Q: The target is the CarD-like/TRCF RNAP-interacting domain-containing protein from an Anaerolineales bacterium.

Target sequence: MIVNYSQGDWIVHAEYGLGQIKKVVEKEISGEAKRYFRIAAANSTFWVPVEQMDGELIRPLSTEDEMADALALFDKSAKEMSTNYKVRQKRIREARRRNTPRAIARLLRDLRAHWRNKRATNVSERRVYQTLKERLAREWAIVAGGRAEAMEARIDRMLNPLMATSGASALDVPVPQPEPHTTGGSRWRVWRGGQTLNR

Starting nanobody, numbered sequentially: EVQLVESGGGLVQPGGSLRLSCAASGFNFDFLSMSWVRQAPGKGLEWVATINTFGDSTDYVDSVKGRFTISRDNAKKSLYLQMNSLRAEDTAVYYCAKGGGRRRKFSYRGQGTLVTVSS

The two are predicted to dock like this:
Amino acid sequence: MIVNYSQGDWIVHAEYGLGQIKKVVEKEISGEAKRYFRIAAANSTFWVPVEQMDGELIRPLSTEDEMADALALFDKSAKEMSTNYKVRQKRIREARRRNTPRAIARLLRDLRAHWRNKRATNVSERRVYQTLKERLAREWAIVAGGRAEAMEARIDRMLNPLMATSGASALDVPVPQPEPHTTGGSRWRVWRGGQTLNR
Amino acid sequence: EVQLVESGGGLVQPGGSLRLSCAASGFNFDFLSMSWVRQAPGKGLEWVATINTFGDSTDYVDSVKGRFTISRDNAKKSLYLQMNSLRAEDTAVYYCAKGGGRRRKFSYRGQGTLVTVSS
């Protein structure tokens, strides 16, 4: 799919996460001057060659529908994760490489379920879980309009059912102070600025 | 099957009130922002109001601020528009839509519900 990106557009990089295009610059890398998008992520700036924006590492911001479908997976039964650490790591890498809200949501659900009956959990896996959860929440906030903190709290409630009990004090359960969040049918008629688009 | 079914329209005098409802099914209503849009006779579509997935953030076109209130009930998969102090200029077919906002895309599908404000 060919996507014309411009300044202000949001993108999702498989390694750097959610970023916003700030400008087009000419930059010499490896001795050759090329046009790059300068992209601001939560705690970093990175550059992507204009011709690589359609590559495997970059996707556009998800649609609200894509995000909603991914989040609905949290209500579905979790798939078992292997007790073998190397097998789990392979699955984690594959989900991160795929870089879609659906793949990330599925991984988050299954990892959280894997820990439910464990006395000890892997620190590296907990860190990846937290990072991917924050990224998903931040993307949701941009896509649907809202605050990333509120989106993350809702994800927590969905993945930790005791916190999601209706009328319960789930919001009273102390959430460990995390690192700043990212500082994380066929016949639709689509209208855009005075024009109806049938979809 | 995806459905949006609007209801609650009718004939009302200027200054009157109506409450519109939209019943949604066949999609993940709870995770989407929702909007009301309207089309006056002979005119194009106009965005009216949007509410976020939680129901705690709303936005309105200036002409209806203070008179209209958008709300939702995620348990019932329903969207509402309370319209007070109605004016002749509010006469339109009203549609509920998924998504939307001042500068955002929205998708609508229902037949709409007609609101006529007339003496």
């Amino acid at each position: 799919m060919i996507v014309n990106y411009s300044q202000g557009d949001w993108i999702v990089h498989a390694e750097y996460g959610l970023g916003q295009i700030k400008k087009v610059v000419e930059k010499e890398i490896s001795g050759e001057a090329k046009r790059y998008f300068r992209i601001a992520a939560a705690n970093s700036t990175f550059w992507v060659p204009v011709e690589q924006m359609d590559g495997e590492l970059i996707r556009p911001l998800s649609t609200e529908d894509e995000m909603a479908d991914a989040l609905a997976l949290f209500d579905k039964s979790a798939k078992e994760m292997s007790t073998n650490y190397k097998v789990r790591q392979k699955r984690i890498r594959e989900a991160r490489r795929r870089n879609t809200p659906r793949a990330i949501a599925r991984l988050l659900r299954d990892l959280r379920a894997h820990w439910r009956n464990k006395r000890a959990t892997n620190v590296s896996e907990r860190r990846v879980y937290q990072t991917l959860k924050e990224r998903l929440a931040r993307e949701w906030a941009i896509v649907a309009g809202g605050r990333a903190e509120a989106m993350e709290a809702r994800i927590d409630r969905m993945l930790n059912p005791l916190m999601a009990t209706s009328g319960a004090s789930a919001l009273d359960v102390p959430v460990p102070q995390p690192e700043p969040h990212t500082t994380g049918g066929s016949r639709w008629r689509v209208w855009r600025g005075g024009q109806t688009l049938n979809r | 099957e995806v459905q949006l079914v609007e209801s609650g329209g009718g004939l009302v005098q200027p200054g009157g009130s109506l409450r519109l409802s939209c019943a949604a099914s066949g999609f993940n209503f709870d995770f989407l922002s929702m909007s009301w849009v309207r089309q006056a006779p002979g005119k194009g579509l106009e965005w009216v109001a949007t509410i976020n997935t939680f129901g705690d953030s709303t936005d309105y076109v200036d002409s209806v601020k203070g008179r209209f209130t958008i709300s939702r009930d995620n348990a019932k998969k329903s969207l509402y528009l309370q319209m007070n102090s109605l004016r002749a200029e509010d006469t339109a077919v009203y549609y509920c839509a998924k998504g939307g906002g001042r500068r955002r895309k929205f998708s609508y599908r229902g037949q709409g519900t007609l609101v006529t404000v007339s003496s």

A: All structures here, and the scores used to judge each edit, are computed rather than measured.

Q: What does Lys98→Met/Tyr108→Gly do in the nanobody's CDR3?

A: The variant ranks worse, so the start remains the current lead. The edits remove a salt bridge to target Asp65 and a ring lying against target Arg189 and Thr196. Either loss could matter, but no reliable pose emerges.

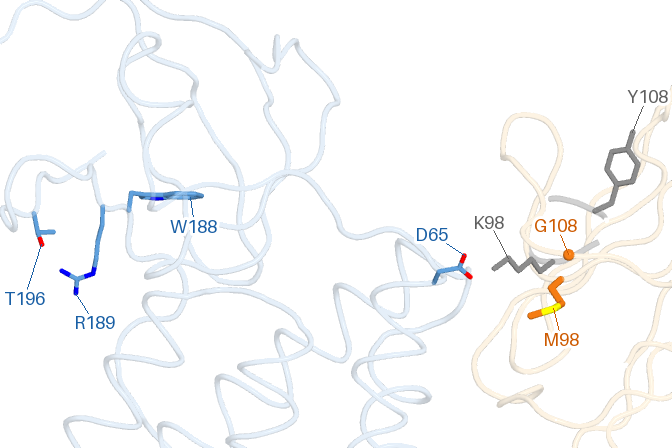
Lys98→Met/Tyr108→Gly, with old side chains gray, new ones orange, and target Asp65, Trp188, Arg189 and Thr196 blue. Throughout, dashed lines are the polar contacts of just the one model drawn; the description keeps to bonds found in a majority of the models.

Q: And Phe54→Asp/Lys105→Arg?

A: This ranks better and becomes the current lead. In CDR2, Phe54 rests against target Ala150, Met151 and Arg154, whereas Asp54 forms a salt bridge with that arginine. In CDR3, Arg105 keeps the lysine's contact with target Val190. The pose shifts, adding hydrogen bonds to target Trp140, Gly145 and Arg154, which may contribute.

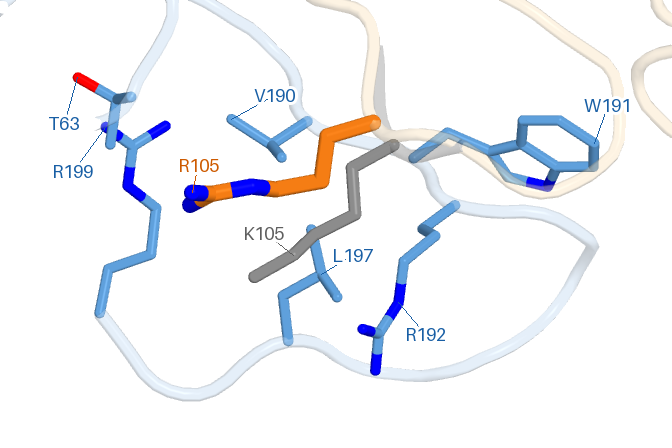
Lys105→Arg near target Val190, Arg192 and Arg199.

Q: How does Asp30→Lys/Arg105→Tyr compare?

A: It is far inferior by the score. In the current lead, CDR1's Asp30 makes a backbone hydrogen bond to target Arg154, so a lysine there might be repelled. Tyrosine also replaces the flexible arginine beside target Val190. Without a dependable pose, the cause stays uncertain.

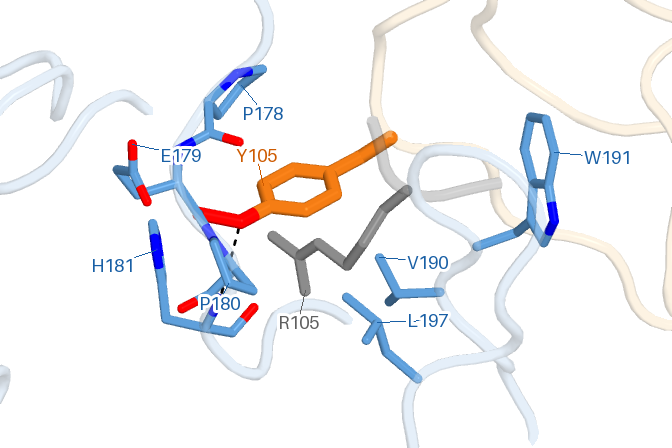
Arg105→Tyr near target Val190, Trp191 and Leu197.

Q: What about Leu32→Asn/Phe106→Arg?

A: That ranks far worse. Binder Leu32 sits against the target helix at Glu64 and Ala68, while binder Phe106 meets target Trp191 through packing and a backbone hydrogen bond. Polar replacements plausibly suit these contacts poorly, though the variant cannot be placed with confidence.

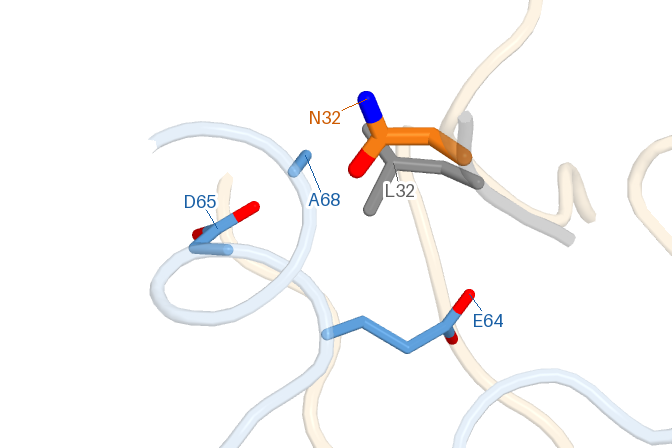
Leu32→Asn beside target Glu64, Asp65 and Ala68.

Q: How does Phe31→Ile/Tyr108→Trp fare?

A: Far worse than the current lead. Binder Phe31 covers a hydrophobic patch of target Ala68, Leu71, Ala72, Trp140 and Met158. Isoleucine, branched close to the backbone, may fit it badly, or tryptophan may disturb position 108's backbone pairing with target Arg189. The new pose is too uncertain to tell.

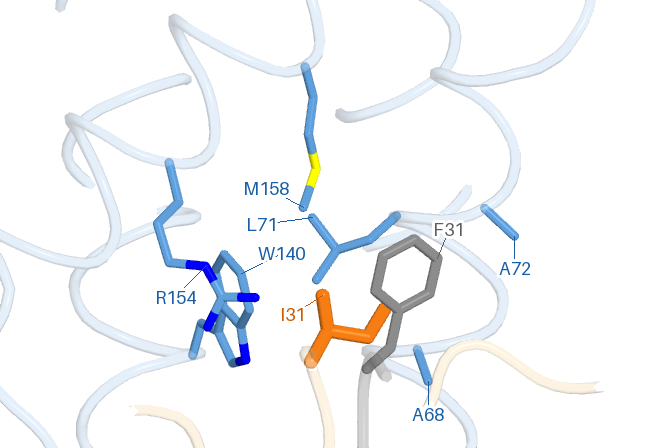
Phe31→Ile among target Ala68, Leu71, Trp140 and Met158.

Q: What happens with Asp54→Trp/Phe106→Val?

A: The ranking is far worse. Binder Trp54 spreads across target Trp140, Ala150, Met151 and Arg154 but gives up the salt bridge. Binder Val106 loses the contacts with target Trp191, and framework Val2 and Leu4 leave target Trp188. The added hydrophobic surface apparently fails to compensate.

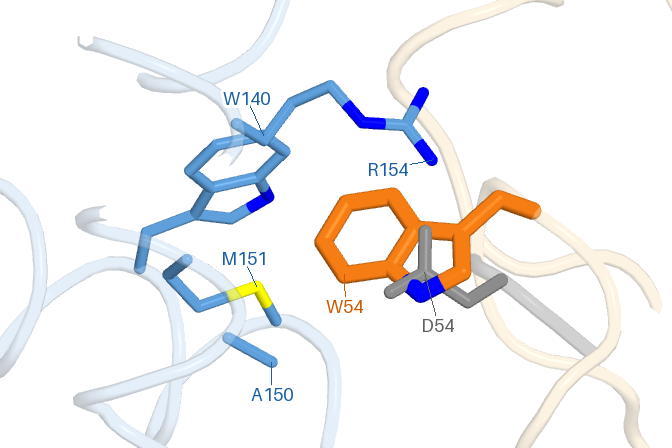
Asp54→Trp beside target Trp140, Ala150, Met151 and Arg154.

Q: And Leu32→His/Ser107→Tyr?

A: By the score it is inferior, so the current lead stands. Binder His32 keeps target Ala68 but trades Glu64 for Asp65, while binder Tyr107 reaches target Val190 as well as Trp188. Binder Phe31 loses its backbone hydrogen bond to target Trp140, suggesting that CDR1 is less well seated.

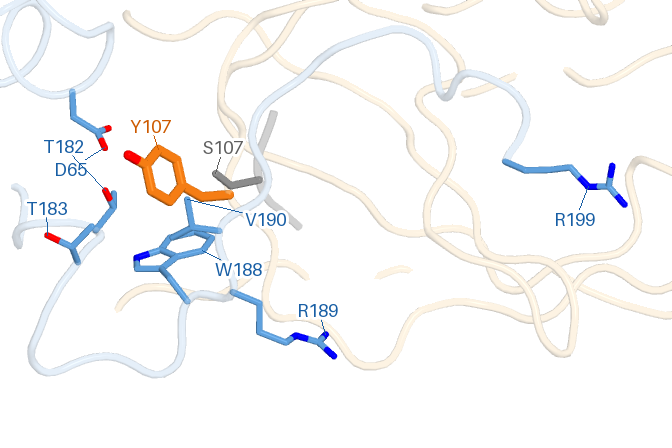
Ser107→Tyr near target Trp188, Arg189 and Val190.

Q: What does Asn52→Phe/Thr53→Pro do in CDR2?

A: It ranks better, and both edits carry forward. Phe52 exchanges a hydrogen bond to target Gly145 for packing along the target from Ala144 to Gly146. Pro53 keeps threonine's contact with target Ala144 and adds Trp140 and Met151. This broader nonpolar contact, perhaps with a stiffer loop, seems to outweigh binder Asp54's lost salt bridge to target Arg154.

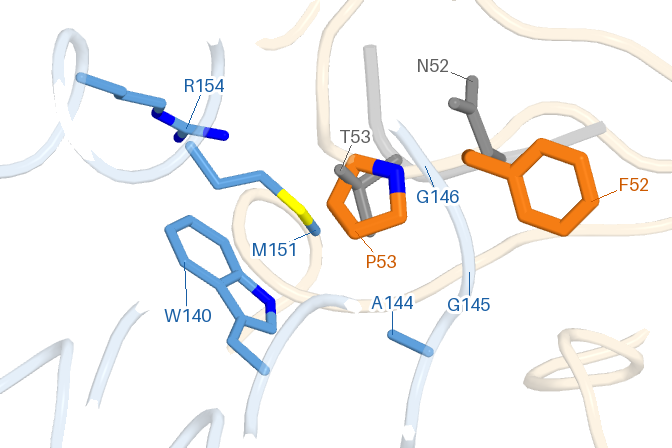
Asn52→Phe/Thr53→Pro beside target Trp140, Ala144, Gly145 and Met151.

Q: On that background, how does Phe31→Leu/Asp54→Phe rank?

A: Far worse. Of the ring's contacts, binder Leu31 retains only target Ala68 and Leu71. Binder Phe54 lies against target Trp140 and Arg154, forfeiting the salt bridge and hydrogen bond that aspartate makes with target Arg147 in the current lead. Either edit could be responsible.

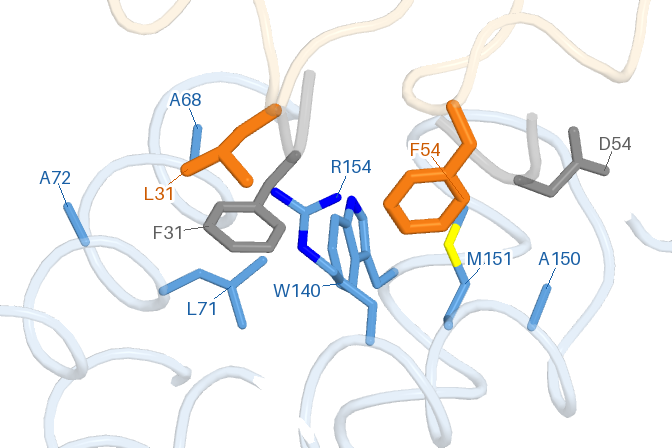
Phe31→Leu/Asp54→Phe among target Ala68, Leu71, Trp140 and Arg154.

Q: What about Pro53→Thr/Ser107→Asp?

A: This variant is far inferior by the score. Binder Thr53 hydrogen-bonds to target Ala144 and Arg154 but lacks proline's packing against Trp140 and Met151. Binder Asp107 leaves target Trp188 and only grazes Trp191. The polar contacts seem a poor exchange for the lost packing.

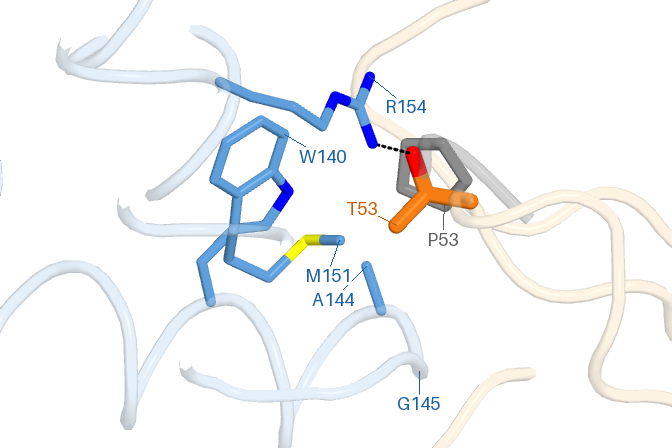
Pro53→Thr near target Trp140, Ala144, Met151 and Arg154.

Q: And Phe52→Asn/Arg102→Tyr?

A: It is superior by the score and becomes the current lead. In CDR3, Arg102 touches only target Ile142, whereas Tyr102 also meets target Trp10, Leu61 and Val143, pairing backbones with Val143. An aromatic ring plausibly suits this hydrophobic patch better than a charge. The restored binder Asn52 contacts only target Gly145, and binder Asp54 regains its salt bridge to target Arg154.

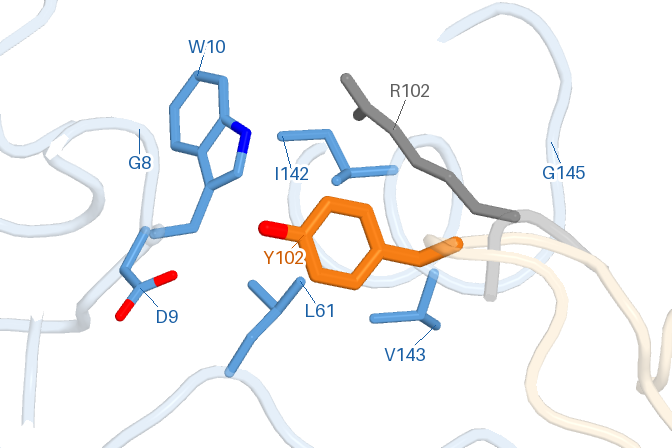
Arg102→Tyr among target Trp10, Leu61, Ile142 and Val143.

Q: What comes of Phe31→Leu/Asp54→Ile?

A: The variant ranks better, and both edits are kept. This time binder Leu31 holds target Ala68, Leu71, Ala72, Trp140 and Met158, along with the backbone hydrogen bond to Trp140. Binder Ile54 replaces the salt bridge with packing against target Ala150, Met151 and Arg154. Since Leu31 also appears in a far worse variant, its fit probably depends on position 54 or the surrounding sequence.

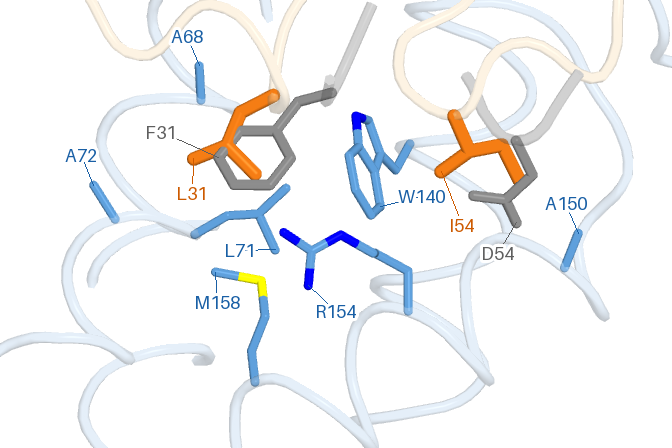
Phe31→Leu/Asp54→Ile among target Leu71, Trp140, Ala150 and Arg154.

Q: How does Ile54→Leu/Ser57→Asn compare?

A: It ranks about the same, leaving the current lead in place. Binder Leu54 meets the same target residues as isoleucine. Binder Asn57 settles against target Gly145 and Gly146, where serine only brushes Gly146, but binder Pro53 loses target Met151. These small differences may cancel.

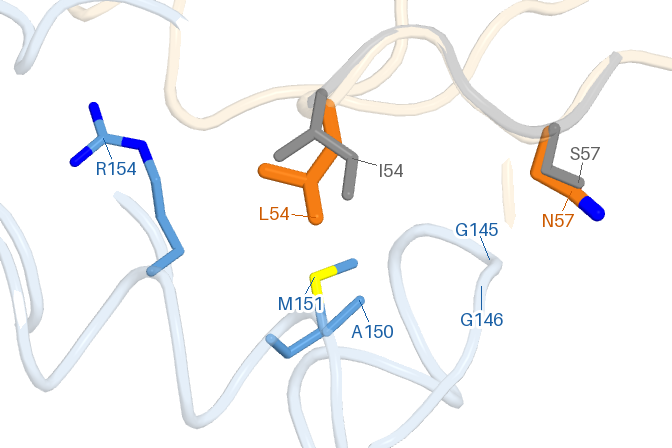
Ile54→Leu/Ser57→Asn near target Gly145, Gly146, Met151 and Arg154, with the old binder laid onto the new pose.

Q: And Asp59→Gln/Tyr102→Leu?

A: It is roughly level by the score and is not kept. Binder Leu102 loses target Trp10 and Leu61 yet preserves the packing and backbone pairing with Val143, hinting that these matter more. In CDR2, Gln59 just skims target Leu197 and Asn198, while aspartate has no consistent partner.

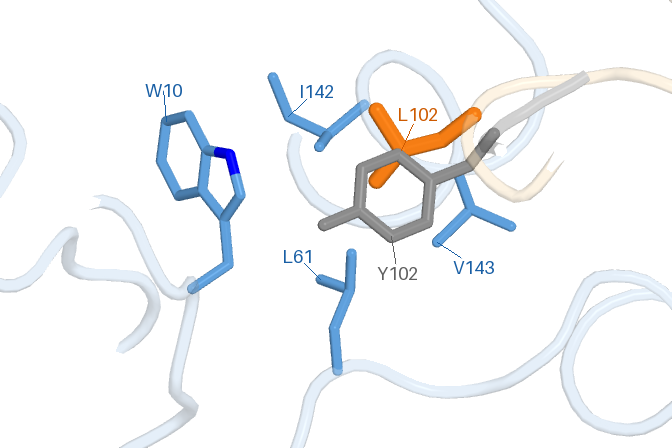
Tyr102→Leu near target Trp10, Leu61, Ile142 and Val143, with the old binder superimposed on the new pose.

Q: What does Phe106→Tyr/Tyr108→Trp do?

A: The ranking is essentially unchanged, and the current lead stays. Binder Phe106 now only grazes target Leu197, and neither binder Tyr108 nor the two replacements make a lasting contact. This end of CDR3 has largely left the interface, which probably explains its tolerance.

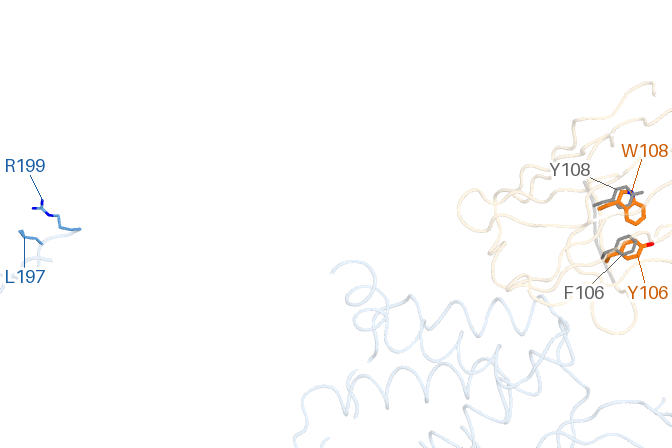
Phe106→Tyr/Tyr108→Trp with target Leu197 and Arg199.

Q: Which design is best overall?

A: The one carrying Phe31→Leu/Thr53→Pro/Phe54→Ile/Arg102→Tyr/Lys105→Arg relative to the start. It ranks far better than the start, with a confidently predicted interface.

Its sequence: EVQLVESGGGLVQPGGSLRLSCAASGFNFDLLSMSWVRQAPGKGLEWVATINPIGDSTDYVDSVKGRFTISRDNAKKSLYLQMNSLRAEDTAVYYCAKGGGYRRRFSYRGQGTLVTVSS

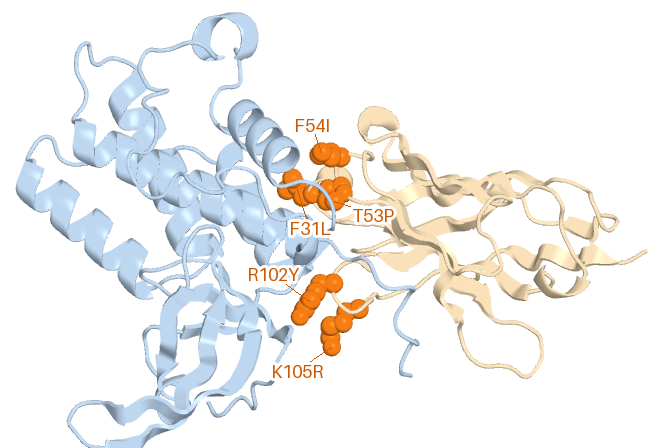
The whole final complex, with the target pale blue, the binder pale orange and side chains that differ from the start as orange spheres.

Q: What does this target want from a binder?

A: The predictions favor hydrophobic contacts from all three loops, although paired edits leave individual contributions uncertain. In CDR1, they favor leucine or phenylalanine at 31, depending on context, against target Leu71, Trp140 and Met158, and leucine at 32 against target Ala68. In CDR2, they favor proline at 53 and isoleucine or leucine at 54, around target Met151. In CDR3, they favor tyrosine or leucine at 102, backbone-paired with target Val143.

Polar contacts complete the modelled interface. Binder Asp30, Lys98 and Arg103 form salt bridges with target Arg154, Asp65 and Asp9, respectively. Binder Ser33, Gly100 and Gly101 hydrogen-bond to target Glu64, and binder Asn52 to target Gly145.

The predictions disfavor variants that reverse the binder's charge at 30 or remove it at 98, and those with isoleucine at 31, a polar residue at 32 or a bulky aromatic at 54.